Our target is the imidazole glycerol phosphate synthase subunit HisH from Bacteroidota.

Here is its sequence: MNEISNSSGSQSSDSGQRTSDSQKIVIIKYNAGNIRSVKNALLRLGYDAEITADPDVIRKADKVIFPGVGEASTTMAYLRKSGLDKLITSLKQPVIGICLGMQLMCSFSEEGNVDCLNIFEEKVRKFQMPEPNAENIKIPHMGWNTITNVQSPLFDASLEGEYVYFVHSFYVAMGDHTAATTNYIHPYSSALQKDNFYATQFHPEKSGSVGERILTNFLKL

And here is the starting nanobody, numbered sequentially along the chain: QVQLVETGGGLVQAGGSLRLSCAASGNDFIINLMGWFRQAPGKQRELVAAILIDGIEDYADSVKGRFTISRDNTKGSVYLQMNSLKPEDTAVYYCAADEDGVDFDEYEYWGRGTQVTVSS

Here is the predicted structure of the unmutated complex.
Amino acid sequence: MNEISNSSGSQSSDSGQRTSDSQKIVIIKYNAGNIRSVKNALLRLGYDAEITADPDVIRKADKVIFPGVGEASTTMAYLRKSGLDKLITSLKQPVIGICLGMQLMCSFSEEGNVDCLNIFEEKVRKFQMPEPNAENIKIPHMGWNTITNVQSPLFDASLEGEYVYFVHSFYVAMGDHTAATTNYIHPYSSALQKDNFYATQFHPEKSGSVGERILTNFLKL
Amino acid sequence: QVQLVETGGGLVQAGGSLRLSCAASGNDFIINLMGWFRQAPGKQRELVAAILIDGIEDYADSVKGRFTISRDNTKGSVYLQMNSLKPEDTAVYYCAADEDGVDFDEYEYWGRGTQVTVSS
């Protein structure tokens, strides 16, 4: 029955997007905030993601989103107790960490001085003021800033130098897996990639059309 | 459903202090963003101060240095210490919260408010 659906569109059929082969997207539920905002951003893009901590549902998903805001050491304790730490590191499908999720995917965080998931060997450090009494520099970094030196399928070339939204007091150091760079006080990794693991320090769900393009690029992998 | 209950409002003379408290209950997720807004008669409601679960704070310029926001994650409460009060601080103060907020501009839940009156 069907080779009809591969037509070049003279029949106006939308065979690619309407097929029975719907993408399953999961947002990992754990002891952190920002989960609902990510789901709402995906809904605006036409994707209905499931929020769950069920390992079987997560393993079977086509895409996994590991969002979050919160404190690294208490959150890592939760991940270890629940077994989510081993589940996340075992995933083979595309996974994206957002903000706290990115930092938890690193090897170590100065926030509570905790060993993290060690997907990326890069480390999380606390911002320090470059000079006493520096005006117009505040910690946390909060607001719009650019991403540069983009190097990942997450970023098409037109995203070089675009503005995205940041809110964080700790940053990921530059390293071999740096996929985007941002300068606040000094350069740091605003995105990482290694194999199937992607991560952003910024919040694409709060970054307007630029963030929507980045999320869309992830969901098309 | 999240409910927010404010306490601590009242009448105080200029230069005095008040401490507002807000308790949250009924939340299904950890509440990331909590804050205080105020609305004086004839004016639009404005942000006073807000705090994220990891301690990141934001303040209106008009209250910086005089007001301090804090939270107790164990009790699910947020506090506003208001020092050096001025008559222009007179307003109804509202507790606000958002379970997933990451910036300080969207709040899903609101309390009924508590009156603060600063006499000269």

All the structures and binding effects you will meet come from computation, and none has been measured.

We begin with V102N, in the binder's CDR3, where the valine rests against the target's N34, H203 and K206. The V102N form is predicted to grip the target less tightly than the starting design, our current lead. It has no reliable pose, so we can only infer that a polar amide is a poor substitute for nonpolar packing here.

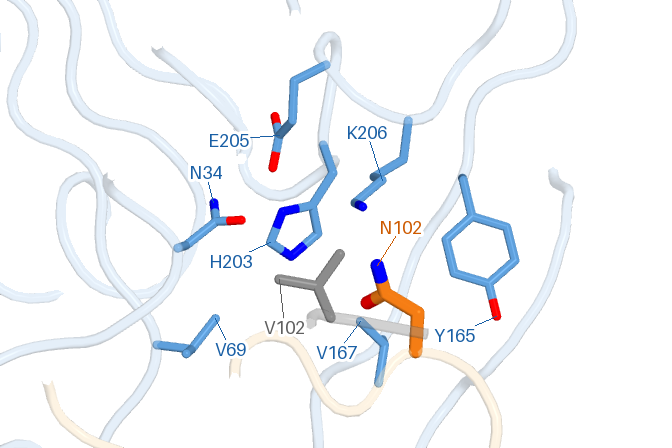
V102N near target N34, H203 and K206, with the old side chain gray, the new one orange and target residues blue. Dashes in these pictures mark polar contacts in a single prediction; the text counts only contacts that most of the models share.

Nearby in CDR3 comes D100T. The binder's aspartate hydrogen-bonds to the target backbone from N34 through S37, where a helix begins. Given D100T, the model would expect diminished binding. No convincing pose emerges. Backbone NH groups at the start of a helix welcome a negative charge, which threonine cannot supply.

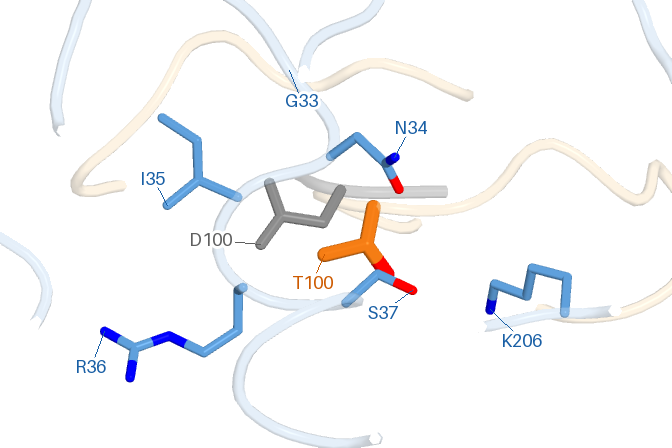
D100T beside the target stretch from G33 to S37.

Now we take F29D in CDR1 together with E108Q and Y109Q in CDR3. The binder's F29 lies against target K29 and R36, while E108 forms a salt bridge with R36 and Y109 grazes it. This variant should bind about as well as the current lead, so we do not keep it. D29 only brushes target K29, and neither glutamine holds a steady contact. The old contacts look dispensable, although the substitutions could be offsetting one another.

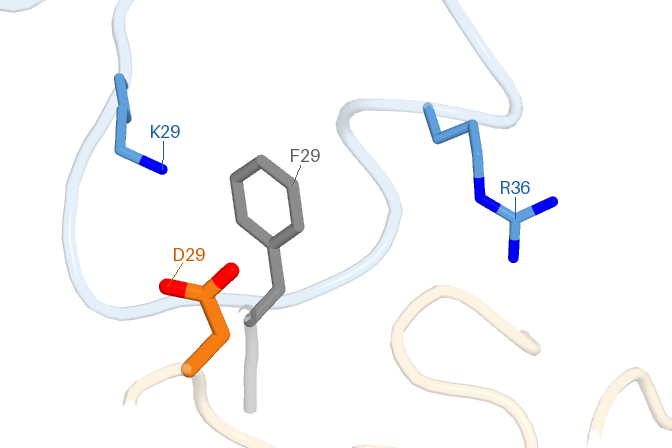
F29D with target K29 and R36.

L52P changes a CDR2 leucine that only just reaches target V167. Against the current lead, the predicted advantage goes to the lead. The variant has no dependable pose. So light a contact hardly explains that; perhaps proline, with its restricted backbone and missing NH, distorts the loop.

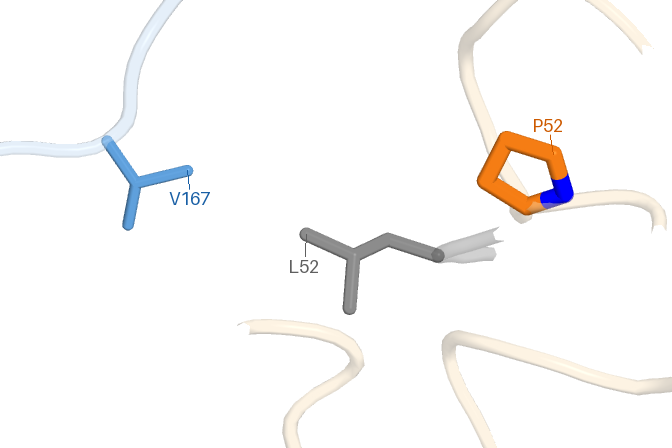
L52P next to target V167.

Back in CDR1, I30H replaces an isoleucine that leans on target N31. The I30H form is expected to hold the target less tightly. The model cannot place it with confidence, and one possibility is that histidine is too polar for this packing role.

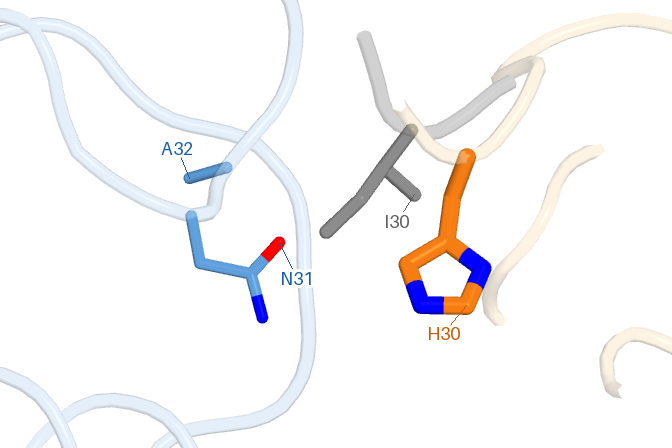
I30H with target N31 and A32.

With V102D, we return to the valine lying against target N34, H203 and K206. Here the model would expect weaker binding. Again the pose is uncertain. The nearby lysine might seem to invite an acid, but aspartate and asparagine now both suggest that this site prefers a nonpolar side chain.

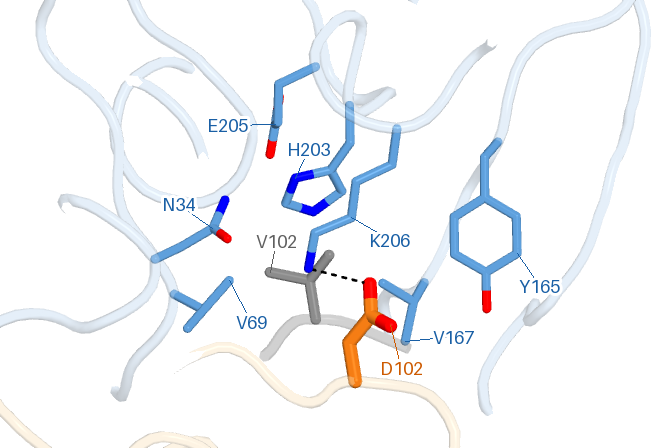
V102D among target N34, H203, E205 and K206.

D100N swaps the aspartate that bonds to the target's N34 to S37 backbone for its neutral amide. This variant should bind less tightly than the current lead. No trustworthy pose is found. Since asparagine is nearly the same shape, the charge probably matters.

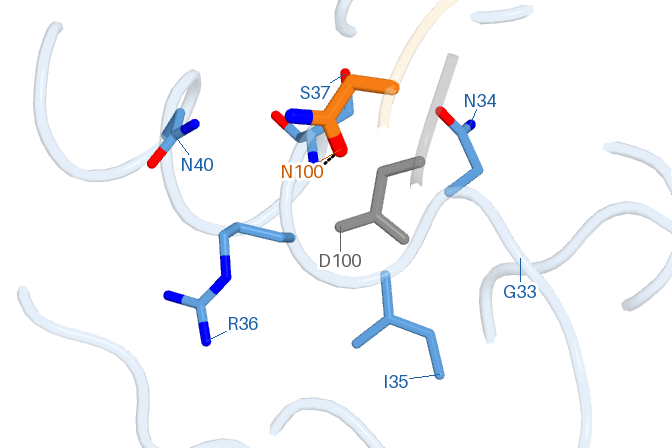
D100N with target G33 to S37 and N40.

D100H puts an imidazole in place of that same aspartate at the start of the target helix. In predicted binding, the current lead has the advantage. The variant's placement is unresolved. Histidine can form hydrogen bonds, but it is bulkier and likely cannot mimic a carboxylate.

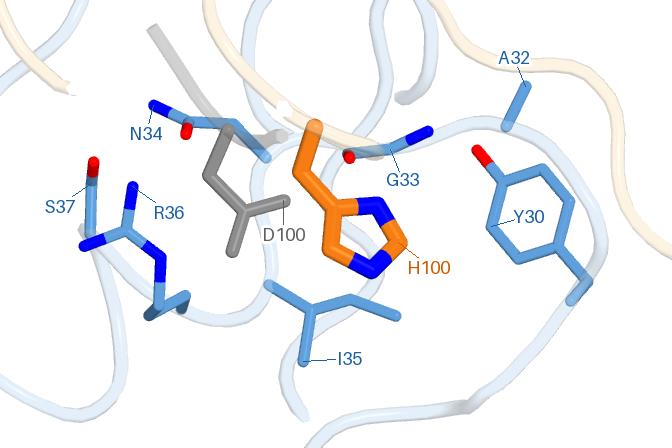
D100H near target Y30 and A32 to S37.

Next is D100Y, at a position where the aspartate also nestles against target N34, R36 and S37. The tyrosine form is predicted to have a looser grip. It yields no clear pose, plausibly because a large neutral ring neither fits the space nor satisfies the backbone donors.

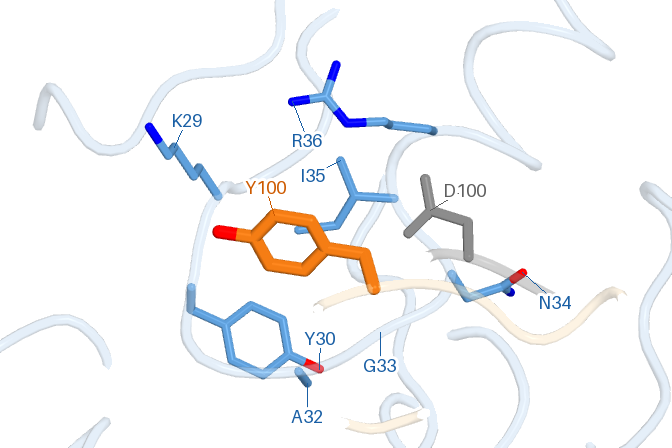
D100Y near target K29, Y30 and A32 to R36.

D100L trades the aspartate, with its bonds to the target backbone, for a similarly branched hydrocarbon. Given this substitution, we would expect binding to be diminished. The model settles on no firm pose. Leucine accepts no hydrogen bonds through its side chain, so it would presumably cover polar groups without partnering them.

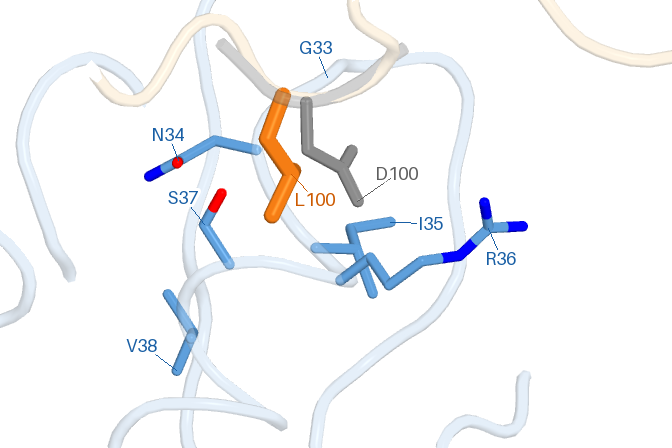
D100L with target G33 to V38, the variant laid onto the earlier design's pose.

Now D54H and I56F in CDR2 are combined with D100Y. The binder's D54 touches target G70, I56 sits against P140 and V167, and D100 meets the start of the helix. The combined variant should bind less tightly than the current lead. It lacks a credible pose. D100Y did the same alone, so we learn little about the CDR2 substitutions.

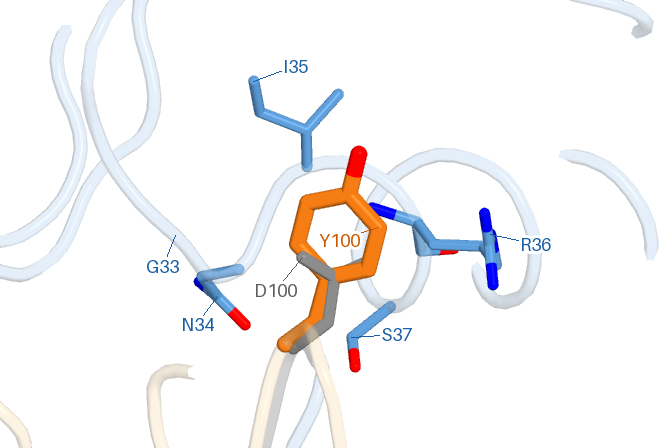
D100Y with target G33 to S37, the variant laid onto the earlier design's pose.

D100K reverses the charge on the binder residue that bonds to the target's N34 to S37 backbone. The computed comparison favors the current lead. There is no secure pose to inspect, but a positive side chain is probably unwelcome beside both the backbone NH groups and target R36.

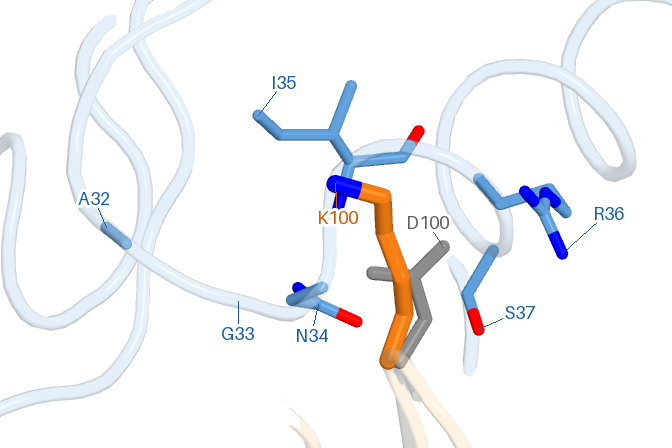
D100K with target A32 to S37, the variant laid onto the earlier design's pose.

V102L adds a carbon to the side chain that meets target N34, H203 and K206. The V102L form is predicted to grip the target more tightly, and it becomes the current lead. Leucine keeps those neighbors, reaches target V167, and makes a hydrogen bond from its own backbone to Y165. Elsewhere, binder E99 now packs against target R36, and D100 forms a salt bridge with it. Set beside asparagine and aspartate, leucine suggests that this site rewards nonpolar surface with a little more reach.

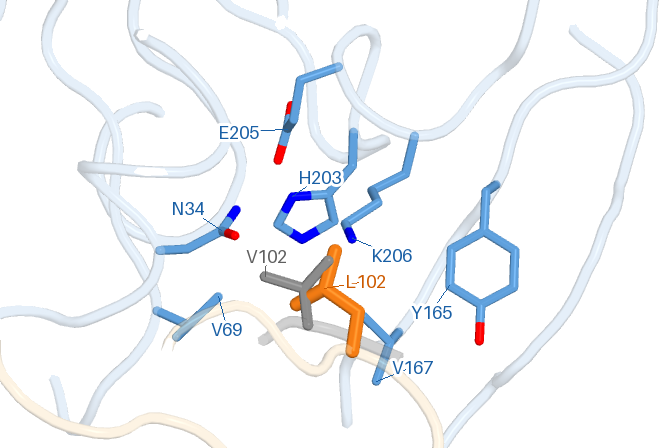
V102L among target N34, Y165, V167, H203 and K206.

On that background we try D100E. The aspartate now contacts target R36 and S37, with the salt bridge to R36 and a hydrogen bond to the S37 backbone. Given D100E, the model would expect poorer binding, so the lead stands. Glutamate touches N34, hydrogen-bonds to S37 and pairs with K206 instead of R36. The binder also loses packing from I53, D54 and E99, and D54 comes near the like-charged target E111, though F29 gains target I35. Keeping the charge seems to preserve a pose, but here the extra length may unsettle the neighbors.

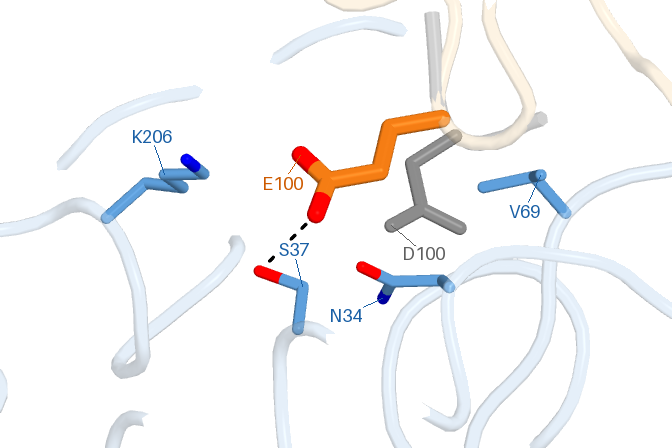
D100E with target N34, S37, V69 and K206, the old binder laid onto the new pose.

F29Y adds a hydroxyl to the CDR1 ring, which in the current lead rests on target R36 and I51. The F29Y variant should bind more tightly, and we carry it forward. Tyrosine retains both contacts and adds target K29 and I35, so broader packing is a plausible reason. Binder D100 gains a hydrogen bond to target N34, and I53 moves from V69 to G70. There are apparent costs too: E99 loses its packing on R36, and D54 leaves G70 and lies near the acidic target E111.

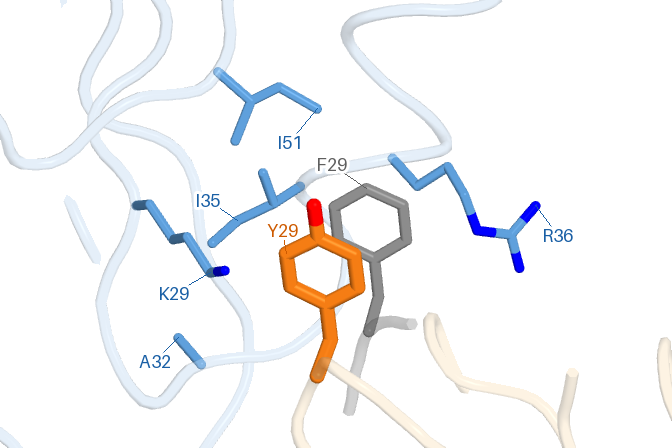
F29Y with target K29, I35, R36 and I51.

Now consider I30W, D54G and D100E together. The binder's I30 lies on target N31 and A32, D54 is close to E111, and D100 hydrogen-bonds to N34 and S37. Against the current lead, the predicted advantage goes to the variant, which takes over with all three substitutions.

The pose shifts. W30 still covers target N31 and A32, while G54 grazes V69 and carries no charge to oppose E111. E100 packs against S37 and N40, hydrogen-bonds to N40, and reaches K206 through a backbone hydrogen bond. Binder N32 leaves V69 to hydrogen-bond with target N34, side chain and backbone, while Y29 loses I35 and I53 loses G70. We cannot credit any single substitution. D100E was unfavorable alone on an earlier lead, so its value may depend on these companions and the new pose.

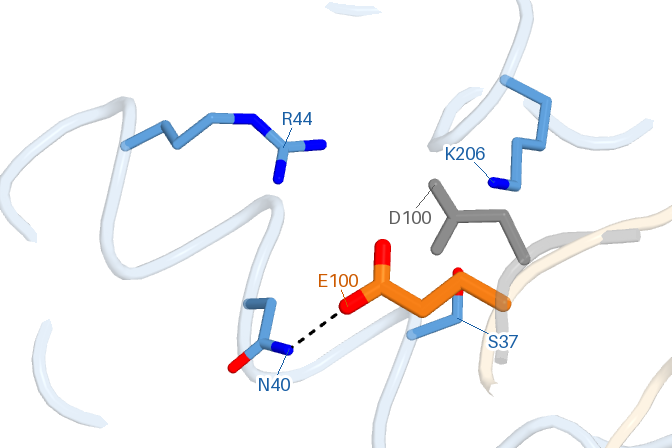
D100E with target S37, N40, R44 and K206, the old binder laid onto the new pose.

We turn to Y29W, L52Y and E100Q. The binder's Y29 sits on target R36 and I51, L52 skims M142 and V167, and E100 engages S37, N40 and K206. This form is predicted to grip the target far less tightly than the current lead. No reliable pose remains. Losing the acid at position 100 fits the earlier pattern, but either larger ring could also crowd the interface, and we cannot separate these effects.

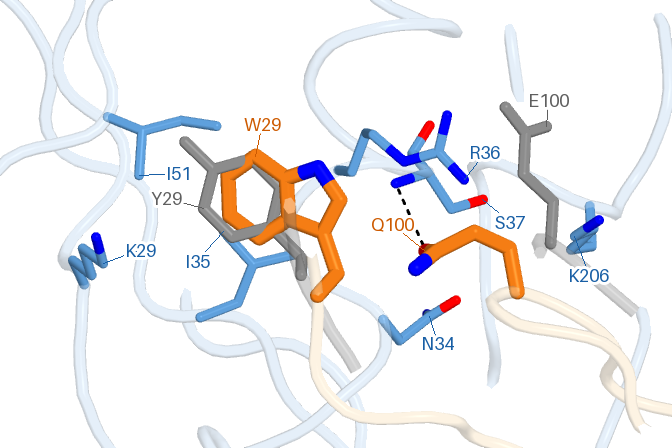
E100Q and Y29W with target K29, N34 to S37, I51 and K206.

The best design overall therefore carries F29Y, I30W, D54G, D100E and V102L. It is predicted to bind far better than the starting nanobody, and its modelled interface is a confident one.

Here is its sequence: QVQLVETGGGLVQAGGSLRLSCAASGNDYWINLMGWFRQAPGKQRELVAAILIGGIEDYADSVKGRFTISRDNTKGSVYLQMNSLKPEDTAVYYCAADEEGLDFDEYEYWGRGTQVTVSS

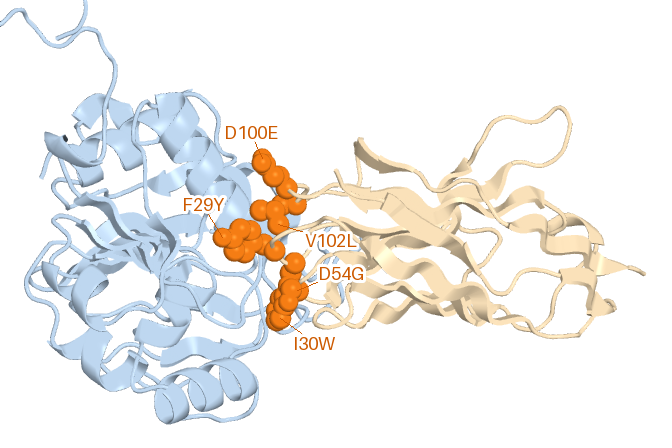
The final complex, with the target pale blue, the binder pale orange and the side chains that differ from the start as orange spheres.

So what does this target want from a binder? In CDR3, the predictions favor an acid at position 100, facing the target helix around S37: aspartate in the earlier pose, or glutamate reaching N40 in the shifted one. At position 102 they favor leucine, packed among target N34, V167, H203 and K206, with its backbone bonded to Y165.

In CDR1, they favor tyrosine at 29 against target R36 and I51. The best design also has tryptophan at 30 over N31 and A32, and glycine at 54 in CDR2, though those were only tested as part of a group. Unchanged binder residues complete the interface: N32 hydrogen-bonds to target N34, and nonpolar I53, I56 and F104 pack on G33 and V69, on P140, and on M142, respectively.

The predictions argue against neutral or positive residues at 100, small polar or acidic ones at 102, proline at 52 and histidine at 30. They also suggest judging a substitution in the company of its neighbors, since the same glutamate appears in both a less favored variant and the most favored one.